Designing a minibinder against a bacterial DDE Tnp4 domain-containing protein

The target is a bacterial DDE Tnp4 domain-containing protein, or possibly one domain of it: MNVGTVFRWKDFPDPRDGGVKARWFIYLGDSGYLSQVLIAYPCTTTSQINHFQDGGDRRSHDHYLFKKSPKSPFEEDCILDFDEPPHTPRKSSLENNLSIEEKGELDEQTLRMIYNRVCRSRTYSKVILMDIHESFNKAGITGLKKPK

The starting design is a 76-residue minibinder: MSEELKEDFEPLIEAFKTGRYGEYYEKYKGQWREILRELQRRIFRILEKPPTPELKAELEDLLDAYEIVQALAVAQ

Predicted structure:
């Protein structure tokens, strides 16, 4: 799994919402913790687009709509909510996971937009943002402003 | 989170660590998603701080518990 990999987790038990159901993610990076614990930073998307429209309870959230298209790794219209923090599973729990299917990778221009939006978000900690910055650099997406 | 679960949370993490969690399994079955939410909240709060060996040990315990409880939540 690489920076920008889109993946589907078939039976994700969402700690924030709902029951066990399929969830879609964008892999933003990973990090060690004192060089021994490897943590992944997947962010999730939602098909509940109406929550971000006029009258929706998230209409003021910074967000990006991925339109369904033949070139998109997403199978339906979905929203990335930049005011929703990432998940922080152990990286190894994403590897060799039969419930996870990789769906493709986002292009560099989209990933640069995502990086800039999460850096302006108040929900991503500076520690996590620095880990994401390093992960993008290692993936060849360079010239990014360091998080403040 | 209920007051009882709040009081049991540290003992519950320790029970998962030692493998002696049967009493807590029966007590809290049906609440695994609430427990996952609290575990994730604690993990995220550790990741807001500069790393230390004490926080690393706590993080590892939380991640281990998270993986077990995640499997329990899926199985029910």
């Amino acid at each position: 799994m690489n920076v920008g990999t889109v993946f589907r987790w078939k039976d994700f038990p969402d700690p924030r919402d709902g029951g066990v159901k399929a969830r879609w993610f964008i892999y933003l990076g990973d990090s060690g913790y004192l060089s021994q614990v490897l943590i992944a930073y997947p962010c999730t998307t939602t098909s509940q687009i109406n929550h971000f429209q006029d009258g929706g309870d998230r209409r003021s959230h910074d967000h990006y709509l991925f339109k369904k298209s033949p070139k998109s790794p997403f199978e339906e219209d979905c929203i990335l909510d930049f005011d929703e923090p990432p998940h922080t599973p152990r990286k190894s729990s994403l590897e060799n996971n039969l419930s996870i299917e990789e769906k493709g990778e986002l292009d560099e221009q989209t990933l640069r937009m995502i990086y800039n939006r999460v850096c302006r978000s108040r929900t991503y900690s500076k520690v996590i943002l620095m880990d994401i910055h390093e992960s993008f650099n290692k993936a060849g997406i360079t010239g990014l402003k360091k998080p403040k | 989170m209920s007051e009882e679960l709040k009081e049991d949370f540290e003992p519950l993490i320790e029970a998962f660590k030692t493998g002696r969690y049967g009493e807590y399994y029966e007590k809290y079955k049906g609440q695994w998603r609430e427990i996952l939410r609290e575990l994730q909240r604690r993990i995220f709060r550790i990741l807001e701080k500069p790393p230390t060996p004490e926080l690393k040990a706590e993080l590892e315990d939380l991640l281990d518990a998270y993986e077990i409880v995640q499997a329990l939540a899926v199985a029910q």

All structures and binding outcomes here come from computation, not from experiment.

The first mutant carries L55Y in binder helix 4, where leucine rests against target Y33. The substitution is predicted to be neutral, so the starting design remains the baseline. The tyrosine finds no lasting partner, and binder L47, P51 and K56 also lose contact with target Y33. The contacts do not explain why these losses are tolerated.

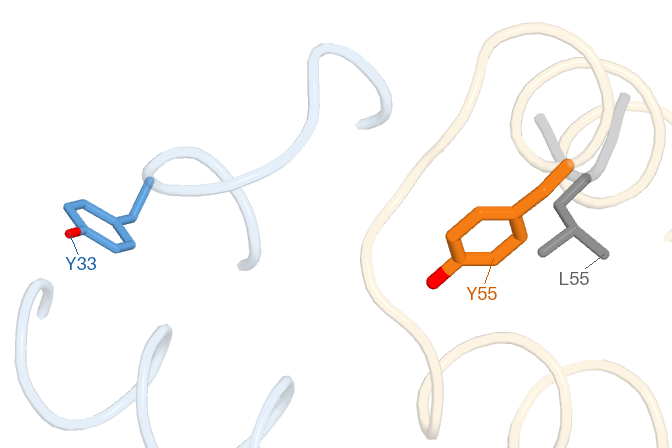
Binder L55Y beside target Y33, with the old side chain in gray, the new one in orange and target residues in blue. Each close-up shows one of several predicted models, with close polar atoms joined by dashes; the text goes by what most predictions agree on, which may be fewer bonds.

L55H replaces the same leucine, next to target Y33, with histidine. The modelled interface deteriorates, and leucine stays. This mutant cannot be placed reliably on the target. Since the larger tyrosine is tolerated, histidine's polarity or weaker helix preference is a likelier cause than its size.

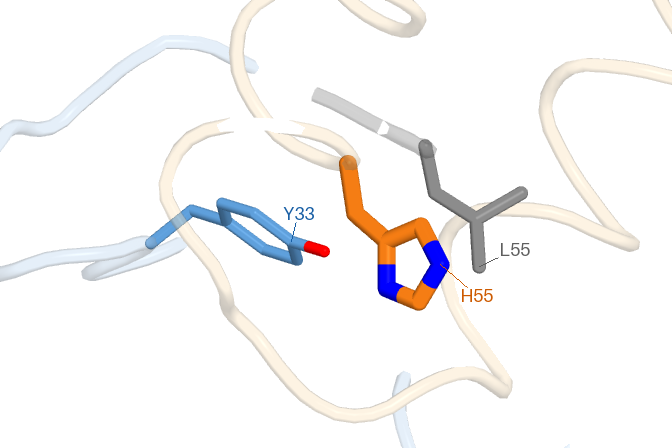
Binder L55H beside target Y33.

F44Y adds a hydroxyl to a ring in binder helix 3 that lies against target P85, P86 and I128. It is predicted to strengthen binding, and the mutant becomes the baseline. The tyrosine keeps those contacts, reaches target T88 and hydrogen bonds to the backbone of target P86. The hydroxyl probably gives the ring a polar anchor on this loop without sacrificing its packing.

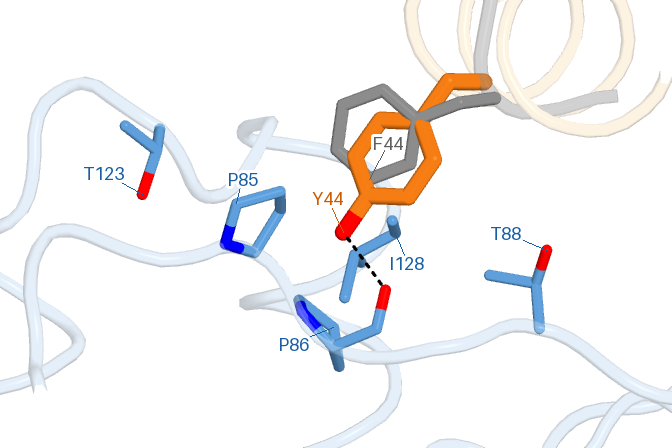
Binder F44Y with target P85, P86, T88, T123 and I128.

Q40E puts a negative charge in binder helix 3, where glutamine hydrogen bonds to target R16 and H87. The modelled interface improves, and Q40E joins F44Y in the baseline. The glutamate lies against target P15 and R16 and forms a salt bridge with the arginine. That pairing seems to outweigh several costs: the bond to target H87 goes, binder L55 leaves target Y33, and binder R37 loses its hydrogen bond to the target P15 backbone and sits near the like charge of R16.

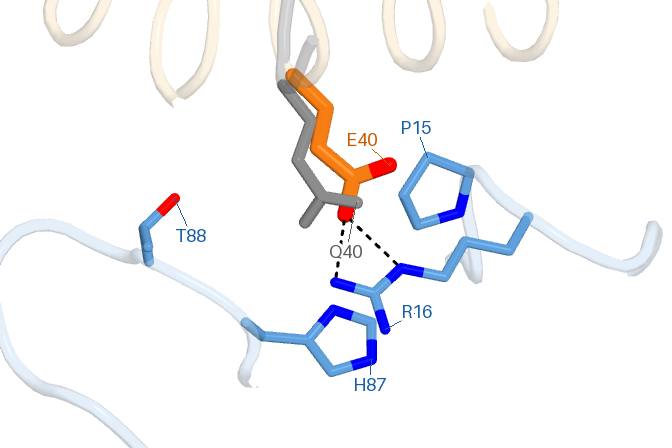
Binder Q40E with target P15, R16, H87 and T88.

I46A shortens a side chain in binder helix 3 that touches target Y33. It is predicted to weaken binding and is not kept. Alanine makes no persistent contact, binder Y44 stops packing against target P86, and binder K56 loses both target Y33 and its hydrogen bond to target Q36. The bulk of isoleucine may help seat the neighbouring side chains.

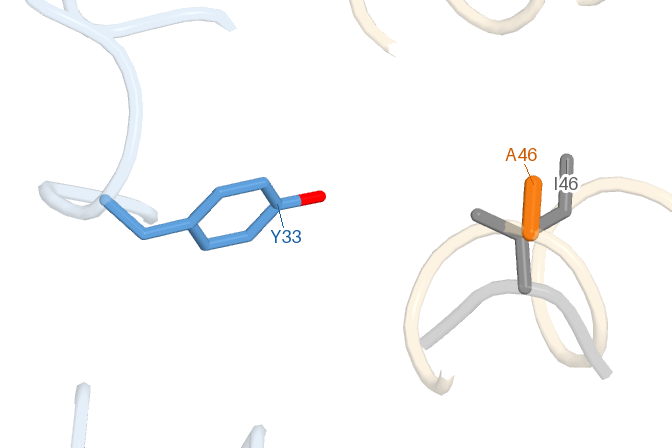
Binder I46A beside target Y33.

L47M changes the next residue of the helix, a leucine nestled among target Y33, I39 and T88. The substitution is predicted to be deleterious, so leucine is retained. Methionine keeps target I39 but trades Y33 and T88 for Y41 and I128, while its backbone hydrogen bonds to target S125. The longer, more flexible chain probably fills the original hydrophobic site less well.

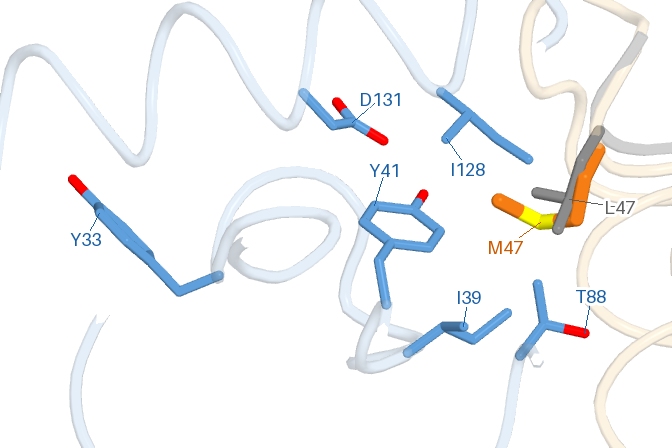
Binder L47M with target Y33, I39, Y41, T88 and I128.

In binder helix 3, L36V places valine where leucine meets target P15. This is predicted to impair binding severely, and the baseline stands. Valine still touches P15, binder R37 and E40 gain hydrogen bonds to the target P15 backbone and H87 respectively, and R37 moves clear of target R16. These contacts do not explain the outcome, though the low helix preference of a beta-branched residue may contribute.

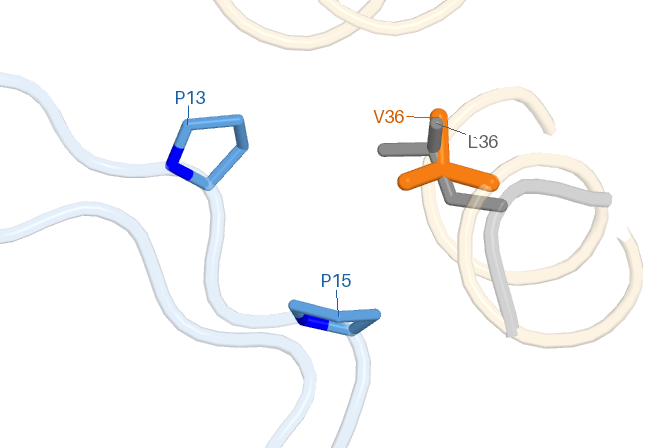
Binder L36V with target P13 and P15.

Y44N exchanges the binder's tyrosine for a small amide. In the current baseline, the tyrosine contacts target P85, P86, T88 and I128 and hydrogen bonds to the backbone of target T123. The change is predicted to destabilize the complex and is dropped. Asparagine hydrogen bonds to target T88 but loses the packing that both phenylalanine and tyrosine provide, suggesting that a polar group helps here when it comes with a ring.

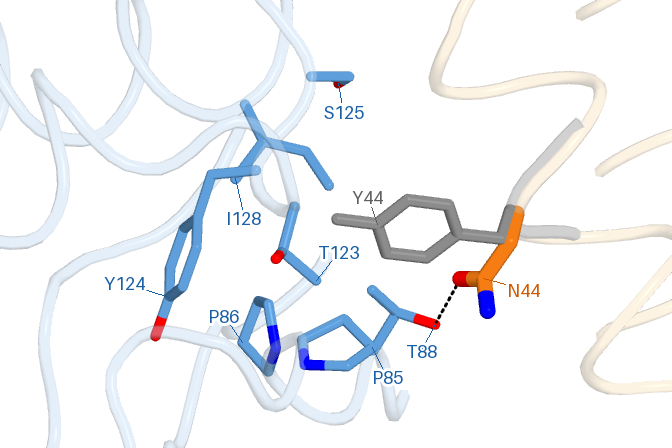
Binder Y44N with target P85, P86, T88, T123 and I128.

P51L alters the loop between binder helices 3 and 4, where proline sits against target Y33 and L34. The modelled interface deteriorates sharply, and proline stays. Leucine only grazes target S35, binder L47 and K56 lose target Y33, and binder Y44 no longer packs against target P86. Proline's rigid ring likely shapes the turn that presents both helices to the target.

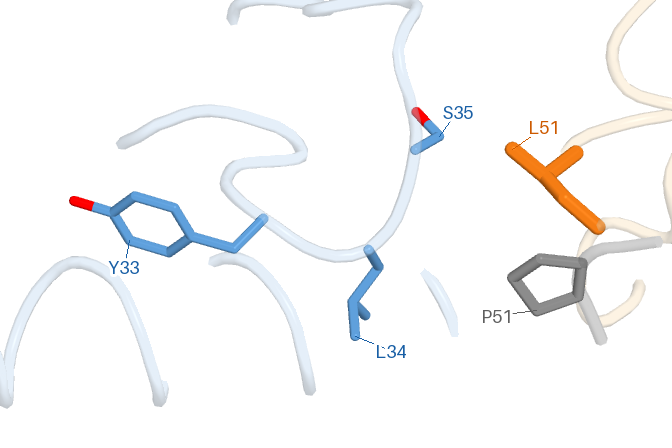
Binder P51L with target Y33, L34 and S35.

Y25W enlarges an aromatic residue in binder helix 2 that has no consistent contact with the target. The substitution is predicted to be beneficial and enters the baseline alongside F44Y and Q40E. The tryptophan has no regular target partner either, but binder W32 now lies against target P13, G19 and V20, while binder E40 loses its packing against target P15 and R16. The effect appears indirect, perhaps through internal repacking that positions W32.

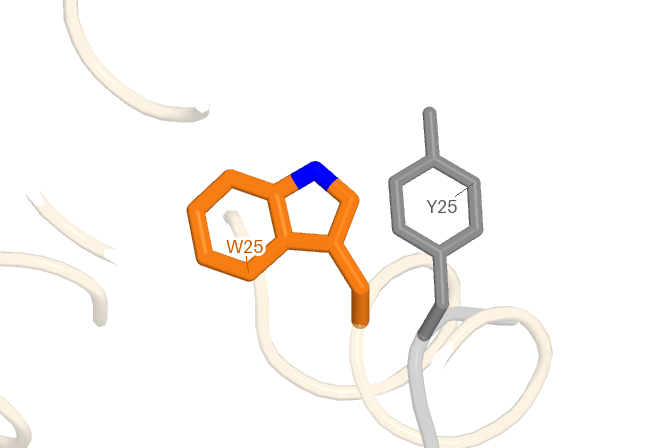
Binder Y25W, with no target residue near enough to be drawn.

L47Y brings an aromatic ring to the binder helix 3 position where leucine contacts target Y33, I39 and T88. It is predicted to weaken binding and is set aside. Tyrosine keeps target T88, swaps Y33 and I39 for L34 and I128, and makes a backbone hydrogen bond to target S125, while binder L59 also picks up target L34. Like methionine, it gives up Y33, which suggests that leucine's compact, branched shape fits this site better.

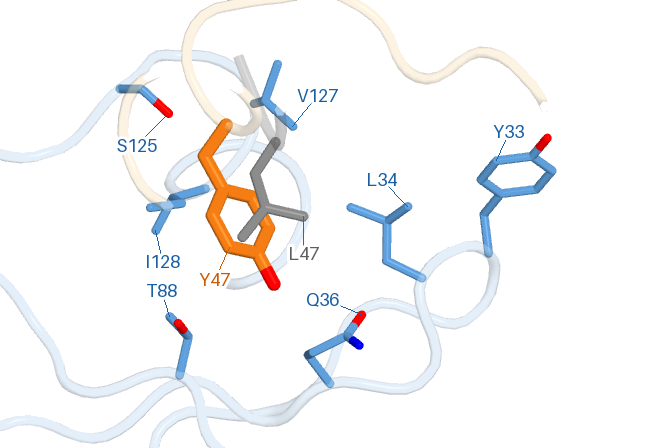
Binder L47Y with target Y33, L34, T88, S125 and I128.

K56Q removes a charge from binder helix 4, where lysine runs along target Y33, L34, Q36 and V37 and hydrogen bonds to Q36. The change is predicted to destabilize the complex greatly, so lysine is retained. The binder docks differently, with glutamine just brushing target V37. Lysine's long aliphatic stem and terminal amine probably help hold the original orientation.

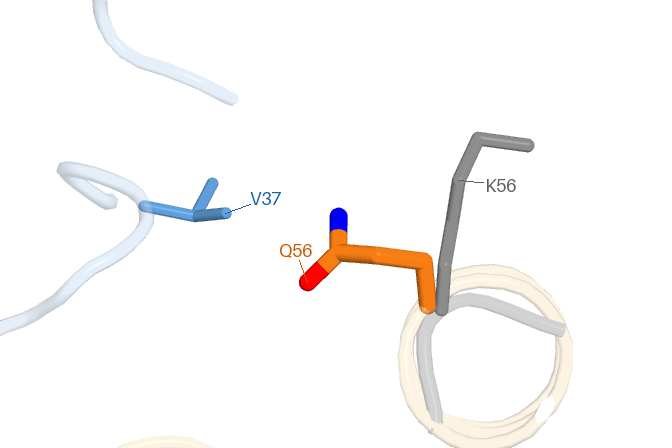
Binder K56Q near target V37, with the old binder superimposed on the new pose.

L63P puts proline within binder helix 4, in place of a leucine touching target I39 and R90. This is predicted to impair binding, and the baseline is unchanged. Proline keeps both partners and adds target V37. Elsewhere, binder L59 gains target I39, and hydrogen bonds link binder R33 to the target R16 backbone and the binder L47 backbone to target S125. However, binder I46 and L47 lose target Y33, and L47 also loses target T88. A distorted helix could account for this widespread rearrangement.

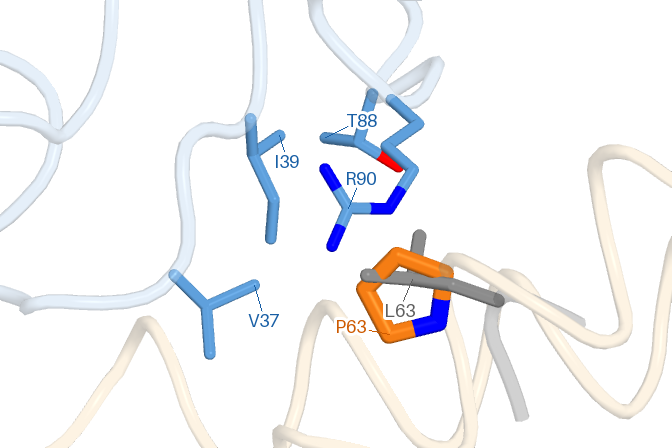
Binder L63P with target V37, I39, T88 and R90.

At the start of binder helix 4, P53Y replaces a proline that only skims target L34. The modelled interface is about as good as before, and the substitution is not carried forward. Tyrosine makes fuller contact with L34, but extra packing at this edge apparently adds little, or is offset by the loss of a proline suited to starting a helix.

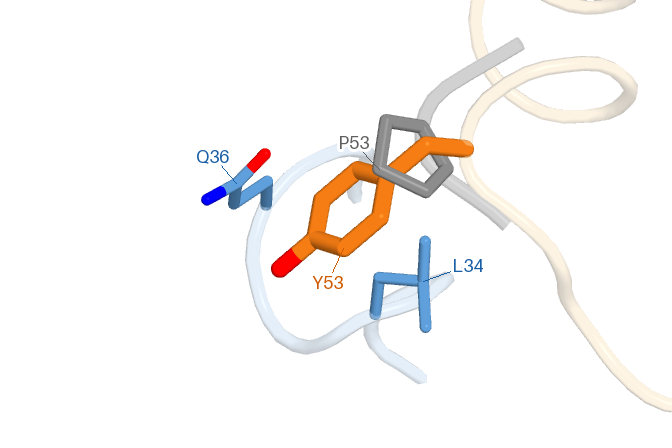
Binder P53Y with target L34 and Q36.

Y66S removes a ring from binder helix 4 that has only a glancing contact with target P15. It is predicted to be neutral, and the baseline keeps its tyrosine. Serine has no lasting contact with the target, so the ring probably contributes little to the interface.

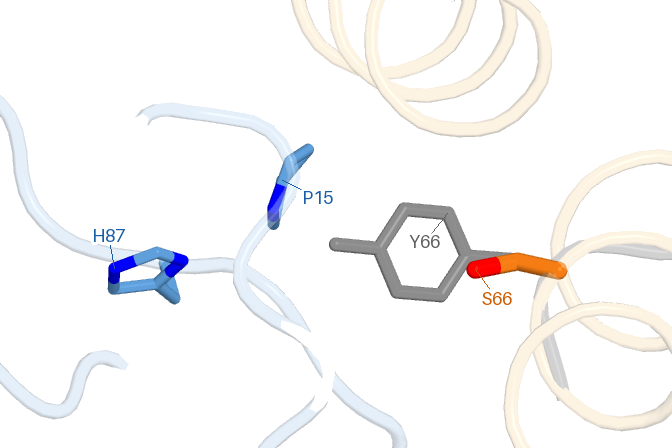
Binder Y66S with target P15 and H87.

D64E lengthens an acidic side chain in binder helix 4 that forms a salt bridge with target R90. The modelled interface deteriorates, and aspartate stays. Glutamate makes only marginal contact with R90, and binder L63 loses target I39. Although the charge is conserved, the extra methylene likely carries the carboxylate out of position for pairing.

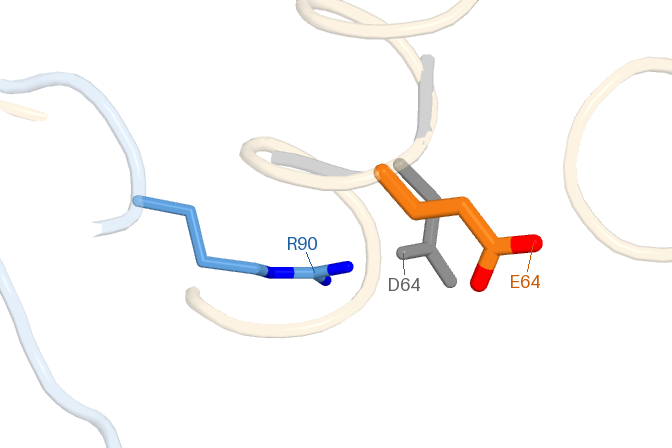
Binder D64E beside target R90.

One turn further along, E67M puts a nonpolar side chain where glutamate forms a salt bridge with target R90 and a hydrogen bond with target S93. The substitution is predicted to be strongly deleterious and is discarded. No reliable binding arrangement emerges, so new contacts cannot be assigned. Methionine can replace neither polar interaction, which is the likely cause.

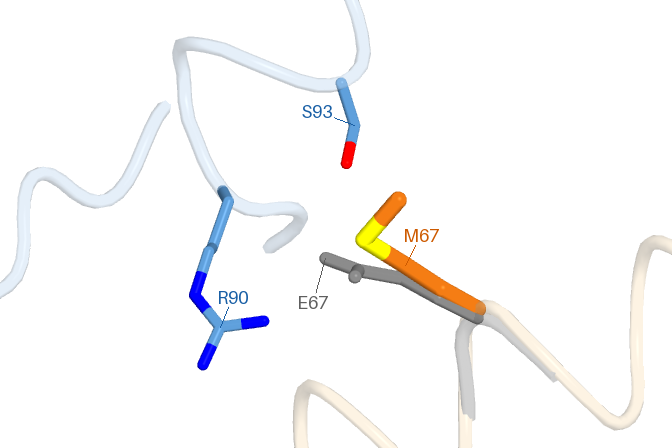
Binder E67M with target R90 and S93, with the mutant overlaid on the earlier design's pose.

P51Q places a flexible, polar residue in the binder loop, where proline meets target Y33 and L34. It is predicted to weaken binding greatly and is not adopted. The binder shifts to another orientation, in which glutamine scarcely reaches target Q36. Hydrophobic leucine and polar glutamine both fare poorly here, pointing to proline's shape and backbone constraint as the important features.

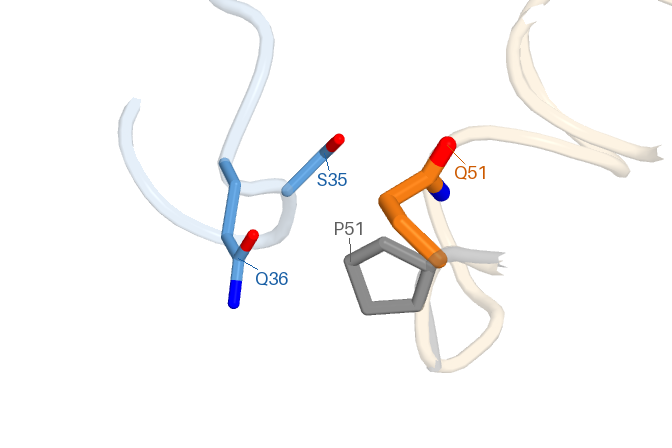
Binder P51Q near target S35 and Q36, with the old binder superimposed on the new pose.

D64P substitutes proline for the aspartate in binder helix 4 that pairs with target R90. This is predicted to destabilize the complex severely, and the baseline stands. The mutant's position on the target is too uncertain to interpret. Proline removes the charge and probably disrupts the helix as well, which would explain a greater cost than that of glutamate.

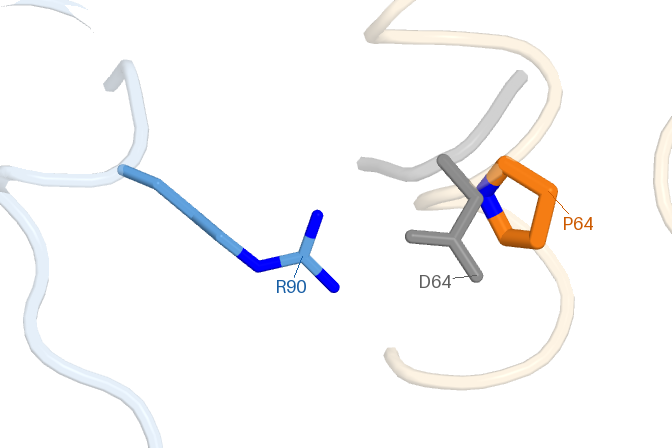
Binder D64P near target R90, with the mutant overlaid on the earlier design's pose.

The best design combines Y25W, Q40E and F44Y. Its interface is modelled with confidence, and together the substitutions are predicted to improve binding greatly over the start.

Its sequence is: MSEELKEDFEPLIEAFKTGRYGEYWEKYKGQWREILRELERRIYRILEKPPTPELKAELEDLLDAYEIVQALAVAQ

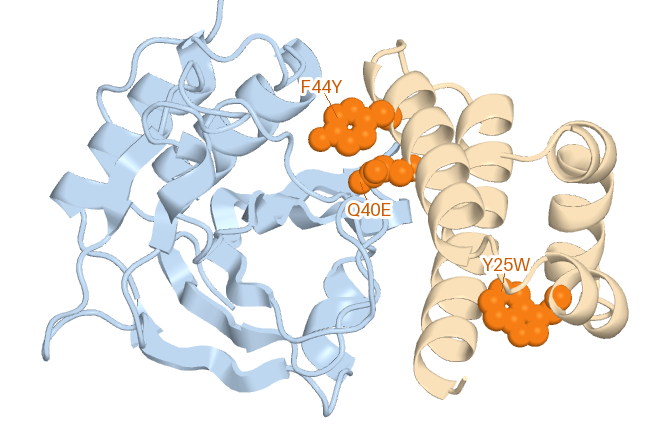
The whole final complex, with the target in pale blue, the binder in pale orange and the side chains changed by Y25W, Q40E and F44Y as orange spheres.

The predictions favor a binder that meets the target's arginines with well-placed acids: E40 for target R16, and D64 and E67 for target R90, with aspartate preferred to glutamate at 64. They favor tyrosine at binder position 44, where it can both pack near target T88 and I128 and hydrogen bond to the target backbone. Around target Y33, L34, V37 and I39, they favor close, largely hydrophobic packing from binder I46, L47, L59 and L63, together with proline at 51 and lysine at 56. Along the target loop from P13 to V20, they favor binder L36 and W32, the latter apparently helped by tryptophan at 25.

Binder positions 53 and 66 tolerate the substitutions tried, and 55 accepts tyrosine but not histidine. The predictions argue against shrinking binder residues 36, 44 or 46, reshaping L47, replacing P51 or K56, removing or displacing the acids that face target R90, and putting proline in the middle of helix 4.